The target is the addiction module antidote protein from Gammaproteobacteria.

Target sequence: MQSPEEVASYLNEALEDGDEALLLVALRRVAKNYPGGIRGLSNDLEMNRSSLNNALAPGGNPTIKTLRKIVDQLGYEIQLVPKQRNDHAEIT

Starting binder sequence: MKYELIRKIVSSIIKDIEELKELGKKDTEEARDERKQYISDIKYLIKRMEKLLKDMDDEERERYREILDVLEKGYKKLKKEYEKKKKKENQ

This is the structural model for those sequences.
């Protein structure tokens, strides 16, 4: 069983690693736990079930708009965090 | 935090293999579509684990390599059964 915080941590680790395929596979796992599963999520998003599954496959390439809709419906939001620069690392 | 990510990926592979096995007992179109999804996901997750092994120290790399080899063997067996059954149904 995963808490929302554990789910977010996993998704963010995938993104931090630059691994979009891992992110999509992880999102599909979250989607399977959505009420009604993938079918329920696709209905709530007003998306074709096949389109949703393809978007969340390891080889998927959803648009930013589609990805945001899916993430929002699952109860998460996307934030950008500034990268640290090497000259700042020297101070610490 | 690498070990936390590794644990989550290993757990995901194990769970997906179990689901794939259970779906293999069914003859519905829905089960066949779900098996295809799990096969794709497991393949990617195994590939991702292989990349992570490169960054582990020797002791942990050996331990996770053994685990991954067992999981990959089980996955390949179930994938072969899926492809055999799919070919038979398309006749």
């Amino acid at each position: 069983m995963q808490s929302p915080e554990e789910v977010a941590s996993y998704l963010n680790e995938a993104l931090e690693d630059g691994d979009e395929a891992l992110l999509l596979v992880a999102l599909r796992r979250v989607a399977k736990n959505y009420p009604g599963g993938i079918r329920g999520l696709s209905n709530d998003l007003e998306m074709n079930r096949s389109s949703l599954n393809n978007a969340l496959a390891p080889g998927g390439n959803p648009t930013i708009k589609t990805l945001r809709k899916i993430v929002d419906q699952l109860g998460y939001e996307i934030q950008l965090v500034p990268k640290q620069r090497n000259d700042h690392a020297e101070i610490t | 935090m690498k070990y936390e990510l590794i644990r989550k990926i290993v757990s995901s592979i194990i769970k997906d293999i179990e689901e794939l096995k259970e779906l293999g007992k069914k003859d519905t179109e829905e089960a066949r579509d779900e098996r295809k999804q799990y096969i794709s996901d497991i393949k990617y997750l195994i590939k991702r684990m292989e990349k992570l092994l490169k960054d582990m120290d020797d002791e942990e790399r050996e331990r996770y390599r053994e685990i991954l080899d067992v999981l990959e063997k089980g996955y390949k067996k179930l994938k072969k059964e899926y492809e055999k059954k799919k070919k038979k149904e398309n006749q």

All structures and binding changes described here were computed from a model of each variant's interface, not measured.

## Trial 1: p.Arg48Leu

The edit p.Arg48Leu replaced an arginine in the binder's second helix that formed salt bridges with the target's Asp17 and Asp19. Predicted affinity was much lower, and the starting sequence remained the working design. The variant could not be placed reliably on the target, so its contacts were unknown. Leucine has no charge to offer the aspartates, which probably accounted for the loss.

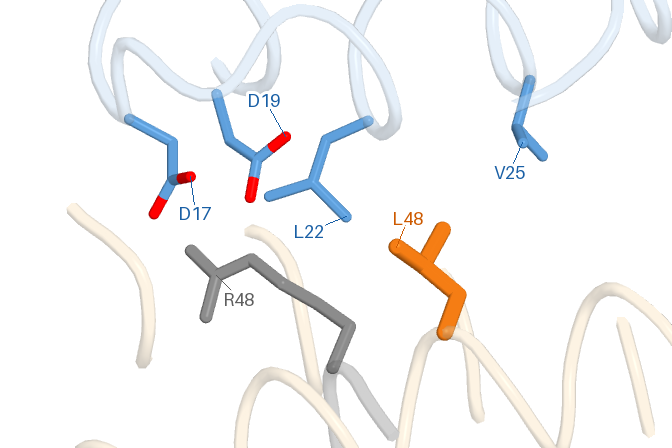
The edit p.Arg48Leu near target Asp17 and Asp19, with the old side chain in gray, the new one in orange and target residues in blue. Throughout, dashed lines are the polar contacts of just the one model drawn; some don't hold up in repeat predictions, and the text doesn't count them.

## Trial 2: p.Leu45Lys

Binder Leu45, about a turn earlier in the same helix, rested against target Val25. The edit p.Leu45Lys was computed to be unfavorable and was dropped. No dependable arrangement of the complex emerged, but a charged amine would be a poor partner for valine, and shielding it from water there was likely costly.

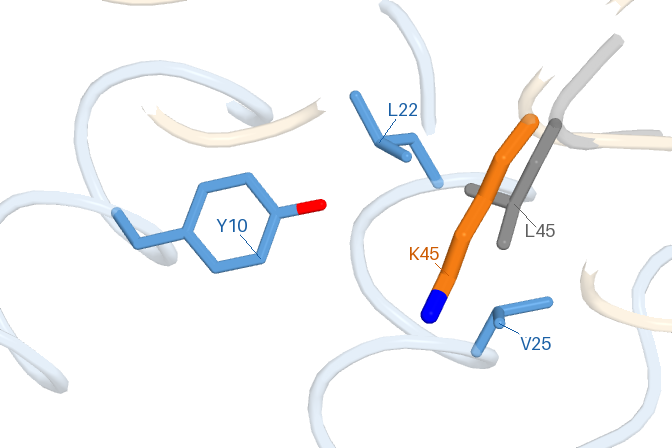
The edit p.Leu45Lys with target Tyr10, Leu22 and Val25.

## Trial 3: p.Ser12Glu

In the binder's first helix, p.Ser12Glu changed a serine that made a backbone hydrogen bond with target Arg29. The modelled interface deteriorated, and serine was retained. An acid near an arginine might seem a natural match, but the binding geometry was too uncertain to show whether they met, and the loss went unexplained.

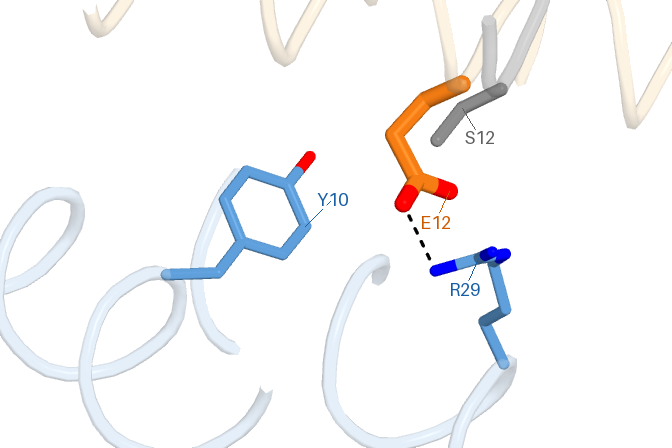
The edit p.Ser12Glu with target Tyr10 and Arg29.

## Trial 4: p.Ser12Tyr

With p.Ser12Tyr, an aromatic ring took the place of the same serine, whose link to target Arg29 ran through the backbone. This was predicted to diminish binding and was not kept. Tyrosine can both stack and hydrogen bond, but the model did not settle on a placement, leaving no contacts from which to infer a cause.

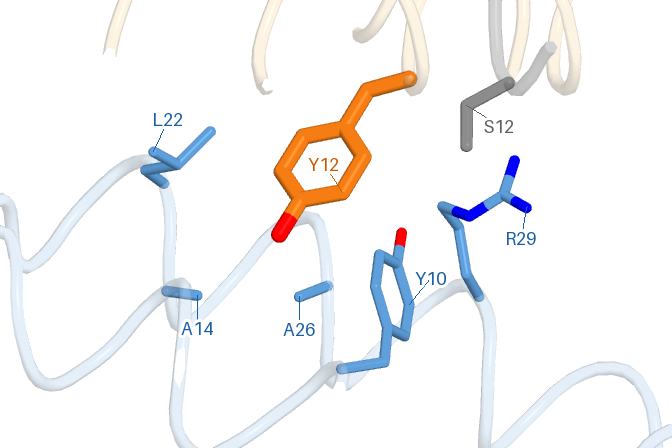
The edit p.Ser12Tyr with target Tyr10, Leu22, Ala26 and Arg29.

## Trial 5: p.Ser12Trp

The edit p.Ser12Trp put the largest side chain at the binder position hydrogen bonded to target Arg29. Predicted affinity was essentially unchanged, so the working design kept Ser12.

The indole lay against target Tyr10, Ala26 and Arg29. Meanwhile, binder Leu5 lost its contact with target Tyr10, binder Lys8 lost its hydrogen bond to the backbone of target Glu6, and binder Lys15 no longer sat near the like charge of Arg29. The gains and losses may have cancelled. Since tryptophan was tolerated, bulk alone could not explain the earlier results here.

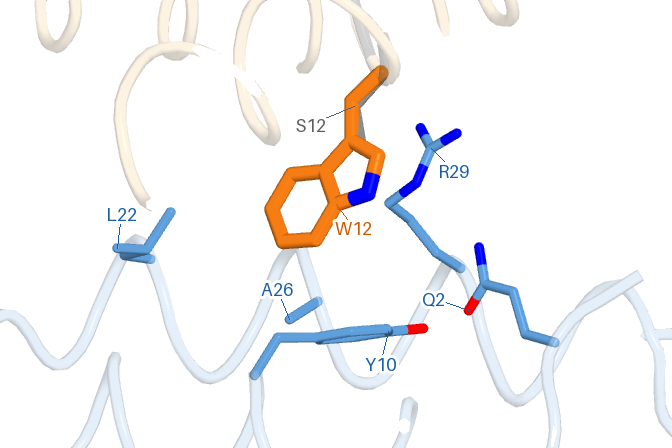
The edit p.Ser12Trp with target Tyr10, Ala26 and Arg29.

## Trial 6: p.Arg48Ile

Next, p.Arg48Ile exchanged the binder arginine paired with target Asp17 and Asp19 for a branched hydrocarbon. The edit was computed to be unfavorable, though less severely than leucine, and was discarded. Its contacts could not be trusted, so the difference between the isomers remained unexplained. Both presumably suffered from leaving the acidic patch without a countercharge.

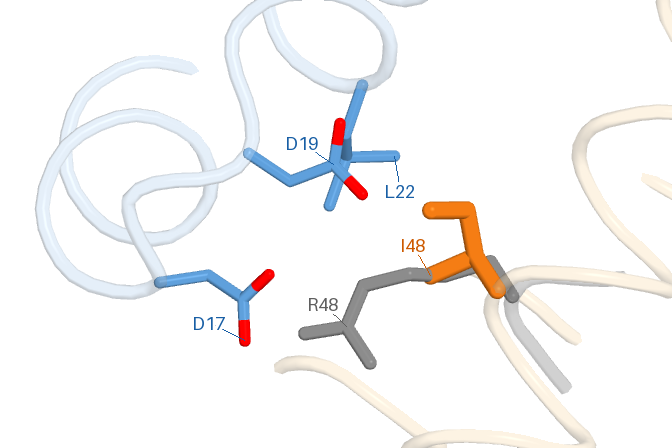
The edit p.Arg48Ile with target Asp17, Asp19 and Leu22.

## Trial 7: p.Tyr44Trp

Binder Tyr44, in the second helix, hydrogen bonded to target Asp19 and nestled against Asp19, Ala21, Leu22 and Pro58. With p.Tyr44Trp, the modelled interface deteriorated sharply, and tyrosine stayed. The complex was poorly defined. Tryptophan is aromatic too, but it is wider and carries its hydrogen bond donor elsewhere, so it probably could not reproduce tyrosine's fit.

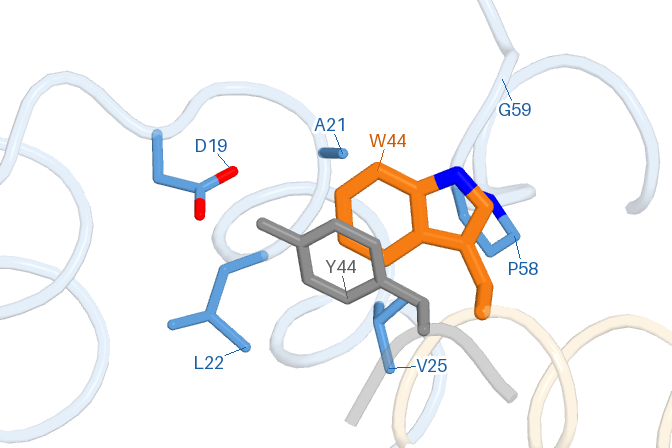
The edit p.Tyr44Trp with target Asp19, Ala21, Leu22 and Pro58.

## Trial 8: p.Arg48Met

The edit p.Arg48Met substituted a long, flexible, neutral chain for the binder arginine that bridged to target Asp17 and Asp19. It was predicted to diminish binding greatly and was set aside. No credible binding mode was found. Methionine has much of arginine's reach, which suggested that length was of little use here without charge.

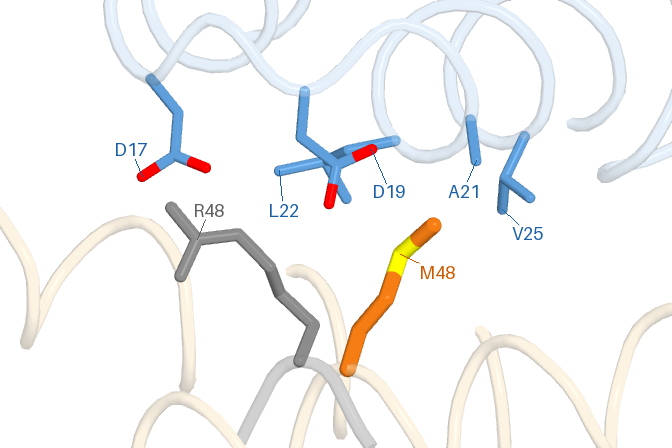
The edit p.Arg48Met with target Asp17, Asp19 and Leu22.

## Trial 9: p.Ser12Leu

At binder position 12, p.Ser12Leu introduced an aliphatic side chain where serine had its backbone hydrogen bond with target Arg29. Predicted affinity was lower, and the working design stood. The docking was again too uncertain to reveal why. Taken together, the substitutions here followed no simple rule of size or polarity, and none surpassed serine.

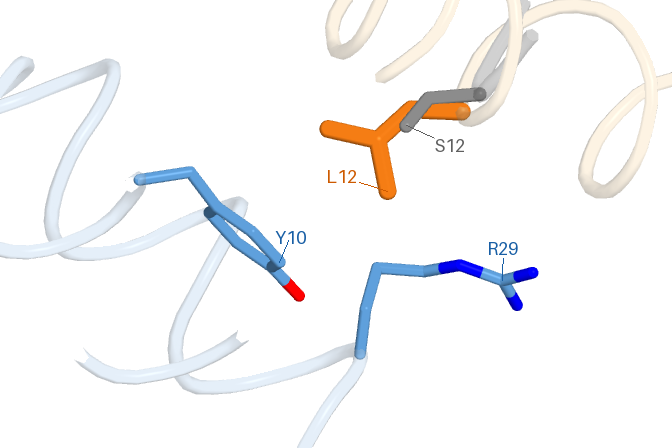
The edit p.Ser12Leu with target Tyr10 and Arg29.

## Trial 10: p.Arg48Asn

A short polar amide replaced the binder's salt bridge partner for target Asp17 and Asp19 in p.Arg48Asn. This was computed to be strongly unfavorable and was not carried forward. The model gave no firm position for the binder. Asparagine can donate hydrogen bonds but lacks arginine's charge and reach, so polarity alone appeared insufficient.

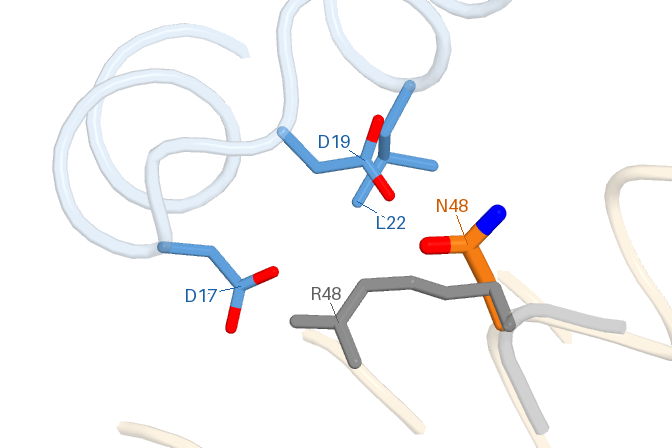
The edit p.Arg48Asn with target Asp17, Asp19 and Leu22.

## Trial 11: p.Tyr44Arg

The edit p.Tyr44Arg removed the binder ring that lay among target Ala21, Leu22 and Pro58 and hydrogen bonded to Asp19. Predicted affinity was far lower, so tyrosine was kept. There was no reliable structure to inspect. Arginine could in principle pair with Asp19, but it would cover the nonpolar surface poorly. Along with the tryptophan result, this suggested a site that needed tyrosine's particular shape and hydroxyl.

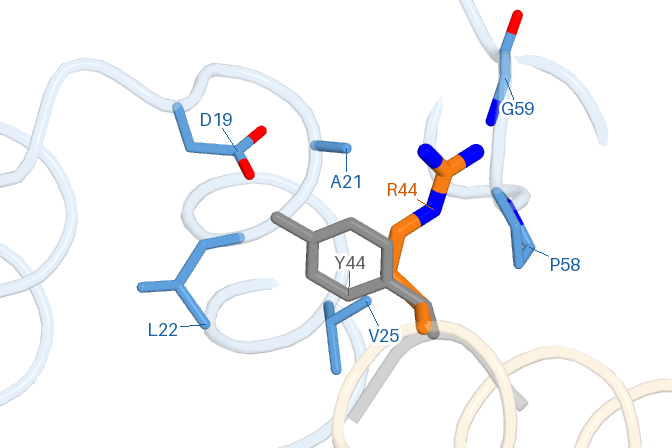
The edit p.Tyr44Arg with target Asp19, Ala21, Leu22 and Pro58.

## Trial 12: p.Asp16Ser

Binder Asp16, in the first helix, formed a salt bridge with target Arg29. The edit p.Asp16Ser was predicted to diminish binding and was dropped. Although the variant's contacts were unresolved, the likely reason was that a small neutral hydroxyl could not replace a carboxylate's attraction to arginine.

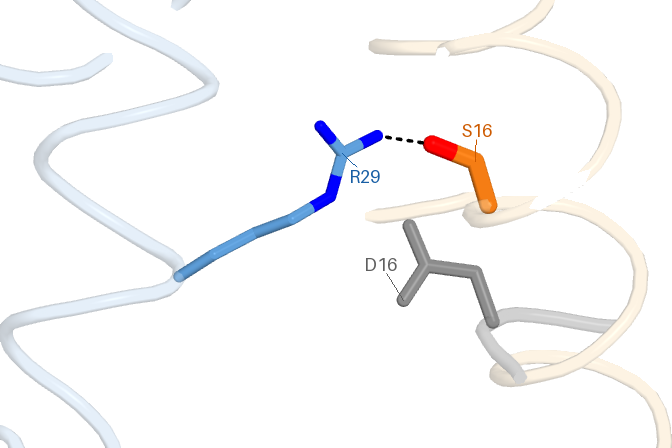
The edit p.Asp16Ser with target Arg29.

## Trial 13: p.Glu34Thr

The edit p.Glu34Thr changed a residue in the binder's second helix that had no consistent contact with the target. The modelled interface improved greatly, and this variant became the working design.

Thr34 hydrogen bonded to target Arg49, and binder Glu30 came to lie against the same arginine. In the first helix, binder Glu19 gained a salt bridge with target Arg29, and binder Leu5 reached target Leu22. The hydrogen bonds from binder Lys8 to target Glu6 and from binder Ser12 to Arg29 disappeared, as did the like-charge approach of binder Lys15 to Arg29. Such scattered changes suggested that the shorter side chain let the binder settle differently, so the new hydrogen bond was probably only part of the benefit.

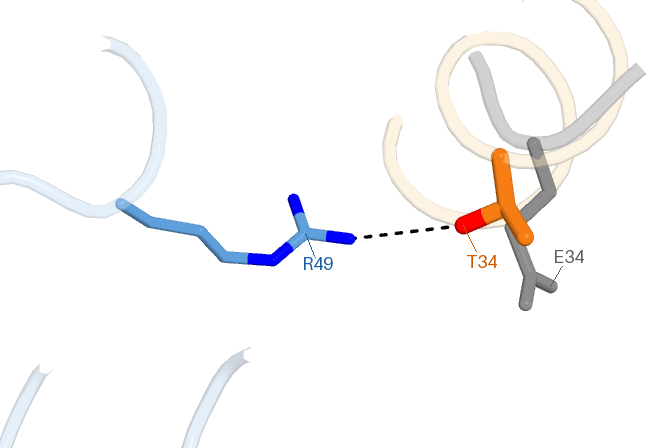
The edit p.Glu34Thr with target Arg49.

## Trial 14: p.Glu19Met

On the Thr34 background, p.Glu19Met replaced the binder glutamate that had just paired with target Arg29. The modelled interface deteriorated markedly, and Glu19 was retained. The binder's placement became uncertain. Methionine is similar in length but uncharged, so this result, like the one at binder Asp16, pointed to a need for acidic partners around Arg29.

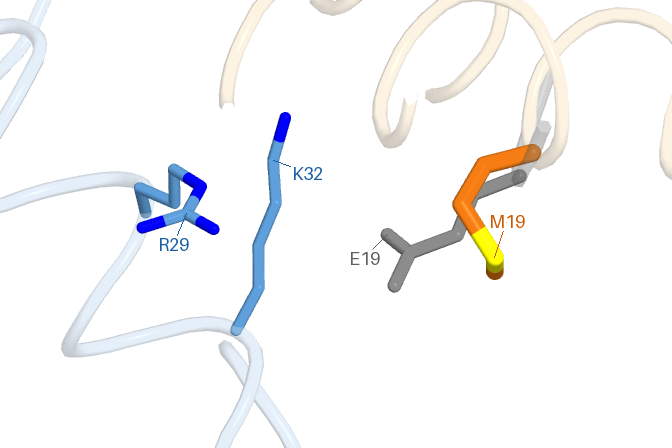
The edit p.Glu19Met with target Arg29 and Lys32.

## Trial 15: p.Gln37Tyr

In the working design, Gln37 of the binder's second helix touched target Arg28 and Asn53. The edit p.Gln37Tyr was predicted to boost binding and was carried forward alongside Thr34.

Tyr37 kept both contacts and added a hydrogen bond to target Asn54. Binder Asp41 gained close contact with target Arg28 but lost a salt bridge with target Lys32, while binder Leu5 drew away from target Leu22. The ring plausibly gave the arginine and asparagine a broader, more rigid surface, with a hydroxyl able to reach farther than the glutamine amide.

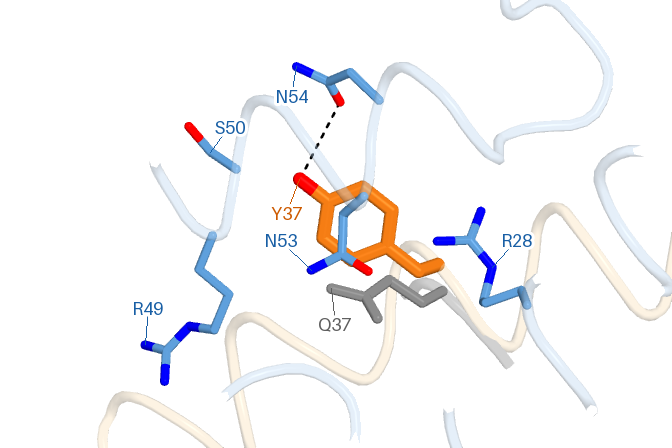
The edit p.Gln37Tyr with target Arg28, Asn53 and Asn54.

## Trial 16: p.Arg48Lys

With Thr34 and Tyr37 in place, p.Arg48Lys exchanged the binder arginine paired with target Asp17 and Asp19 for another basic residue. Predicted affinity was higher, and the edit joined the working design.

Lys48 preserved the salt bridges and also fitted closely against target Asp19. Binder Leu5 gained a backbone hydrogen bond with target Glu13 and contacts with target Asp17 and Leu22. The slimmer lysine may have allowed a closer fit while supplying the charge that every neutral replacement had lacked, although those were tested on the starting background.

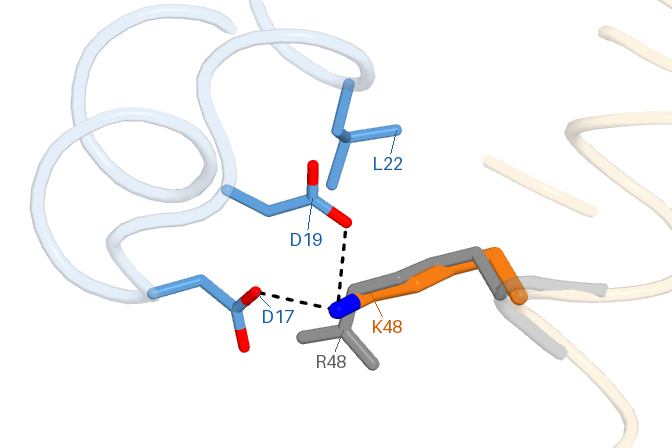
The edit p.Arg48Lys with target Asp17, Asp19 and Leu22.

## The final design

The best design combined p.Glu34Thr, p.Gln37Tyr and p.Arg48Lys. Its predicted affinity was much higher than that of the starting binder, and its interface was modelled with confidence.

Final binder sequence: MKYELIRKIVSSIIKDIEELKELGKKDTEEARDTRKYYISDIKYLIKKMEKLLKDMDDEERERYREILDVLEKGYKKLKKEYEKKKKKENQ

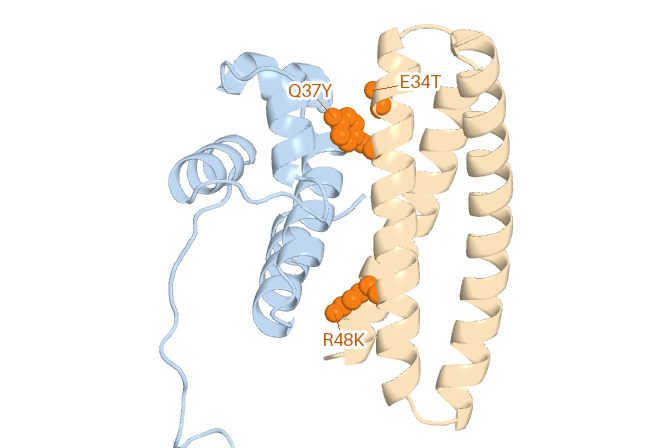
The final complex, with the target in pale blue, the binder in pale orange and the side chains that differ from the start as orange spheres.

## What this target wants from a binder

The predictions favored a nonpolar center flanked by complementary charges. At the center, binder Tyr44 covered target Ala21, Leu22 and Pro58 while hydrogen bonding to Asp19, and binder Leu45 met target Val25. Binder Leu5 and Ile9, neither of which was varied, also lay against target Leu22.

On one flank, target Asp17 and Asp19 favored a positive residue at binder position 48, with lysine preferred in the final background. On the other, target Arg29 favored acids at binder positions 16 and 19. The final model also paired binder Asp41 with target Arg28 and Lys32, and binder Glu30 with target Arg39 and Arg49, though these pairs went untested.

Threonine was favored at binder position 34, and tyrosine at 37 against target Arg28 and Asn53. Their hydrogen bonds to target Arg49 and Asn54 did not persist in the final model, so overall fit may have mattered more than either bond.

The predictions argued against neutralizing binder positions 16, 19 or 48, placing lysine at 45, or exchanging Tyr44 for tryptophan or arginine. Enlarging binder Ser12 brought no predicted benefit with any residue tried.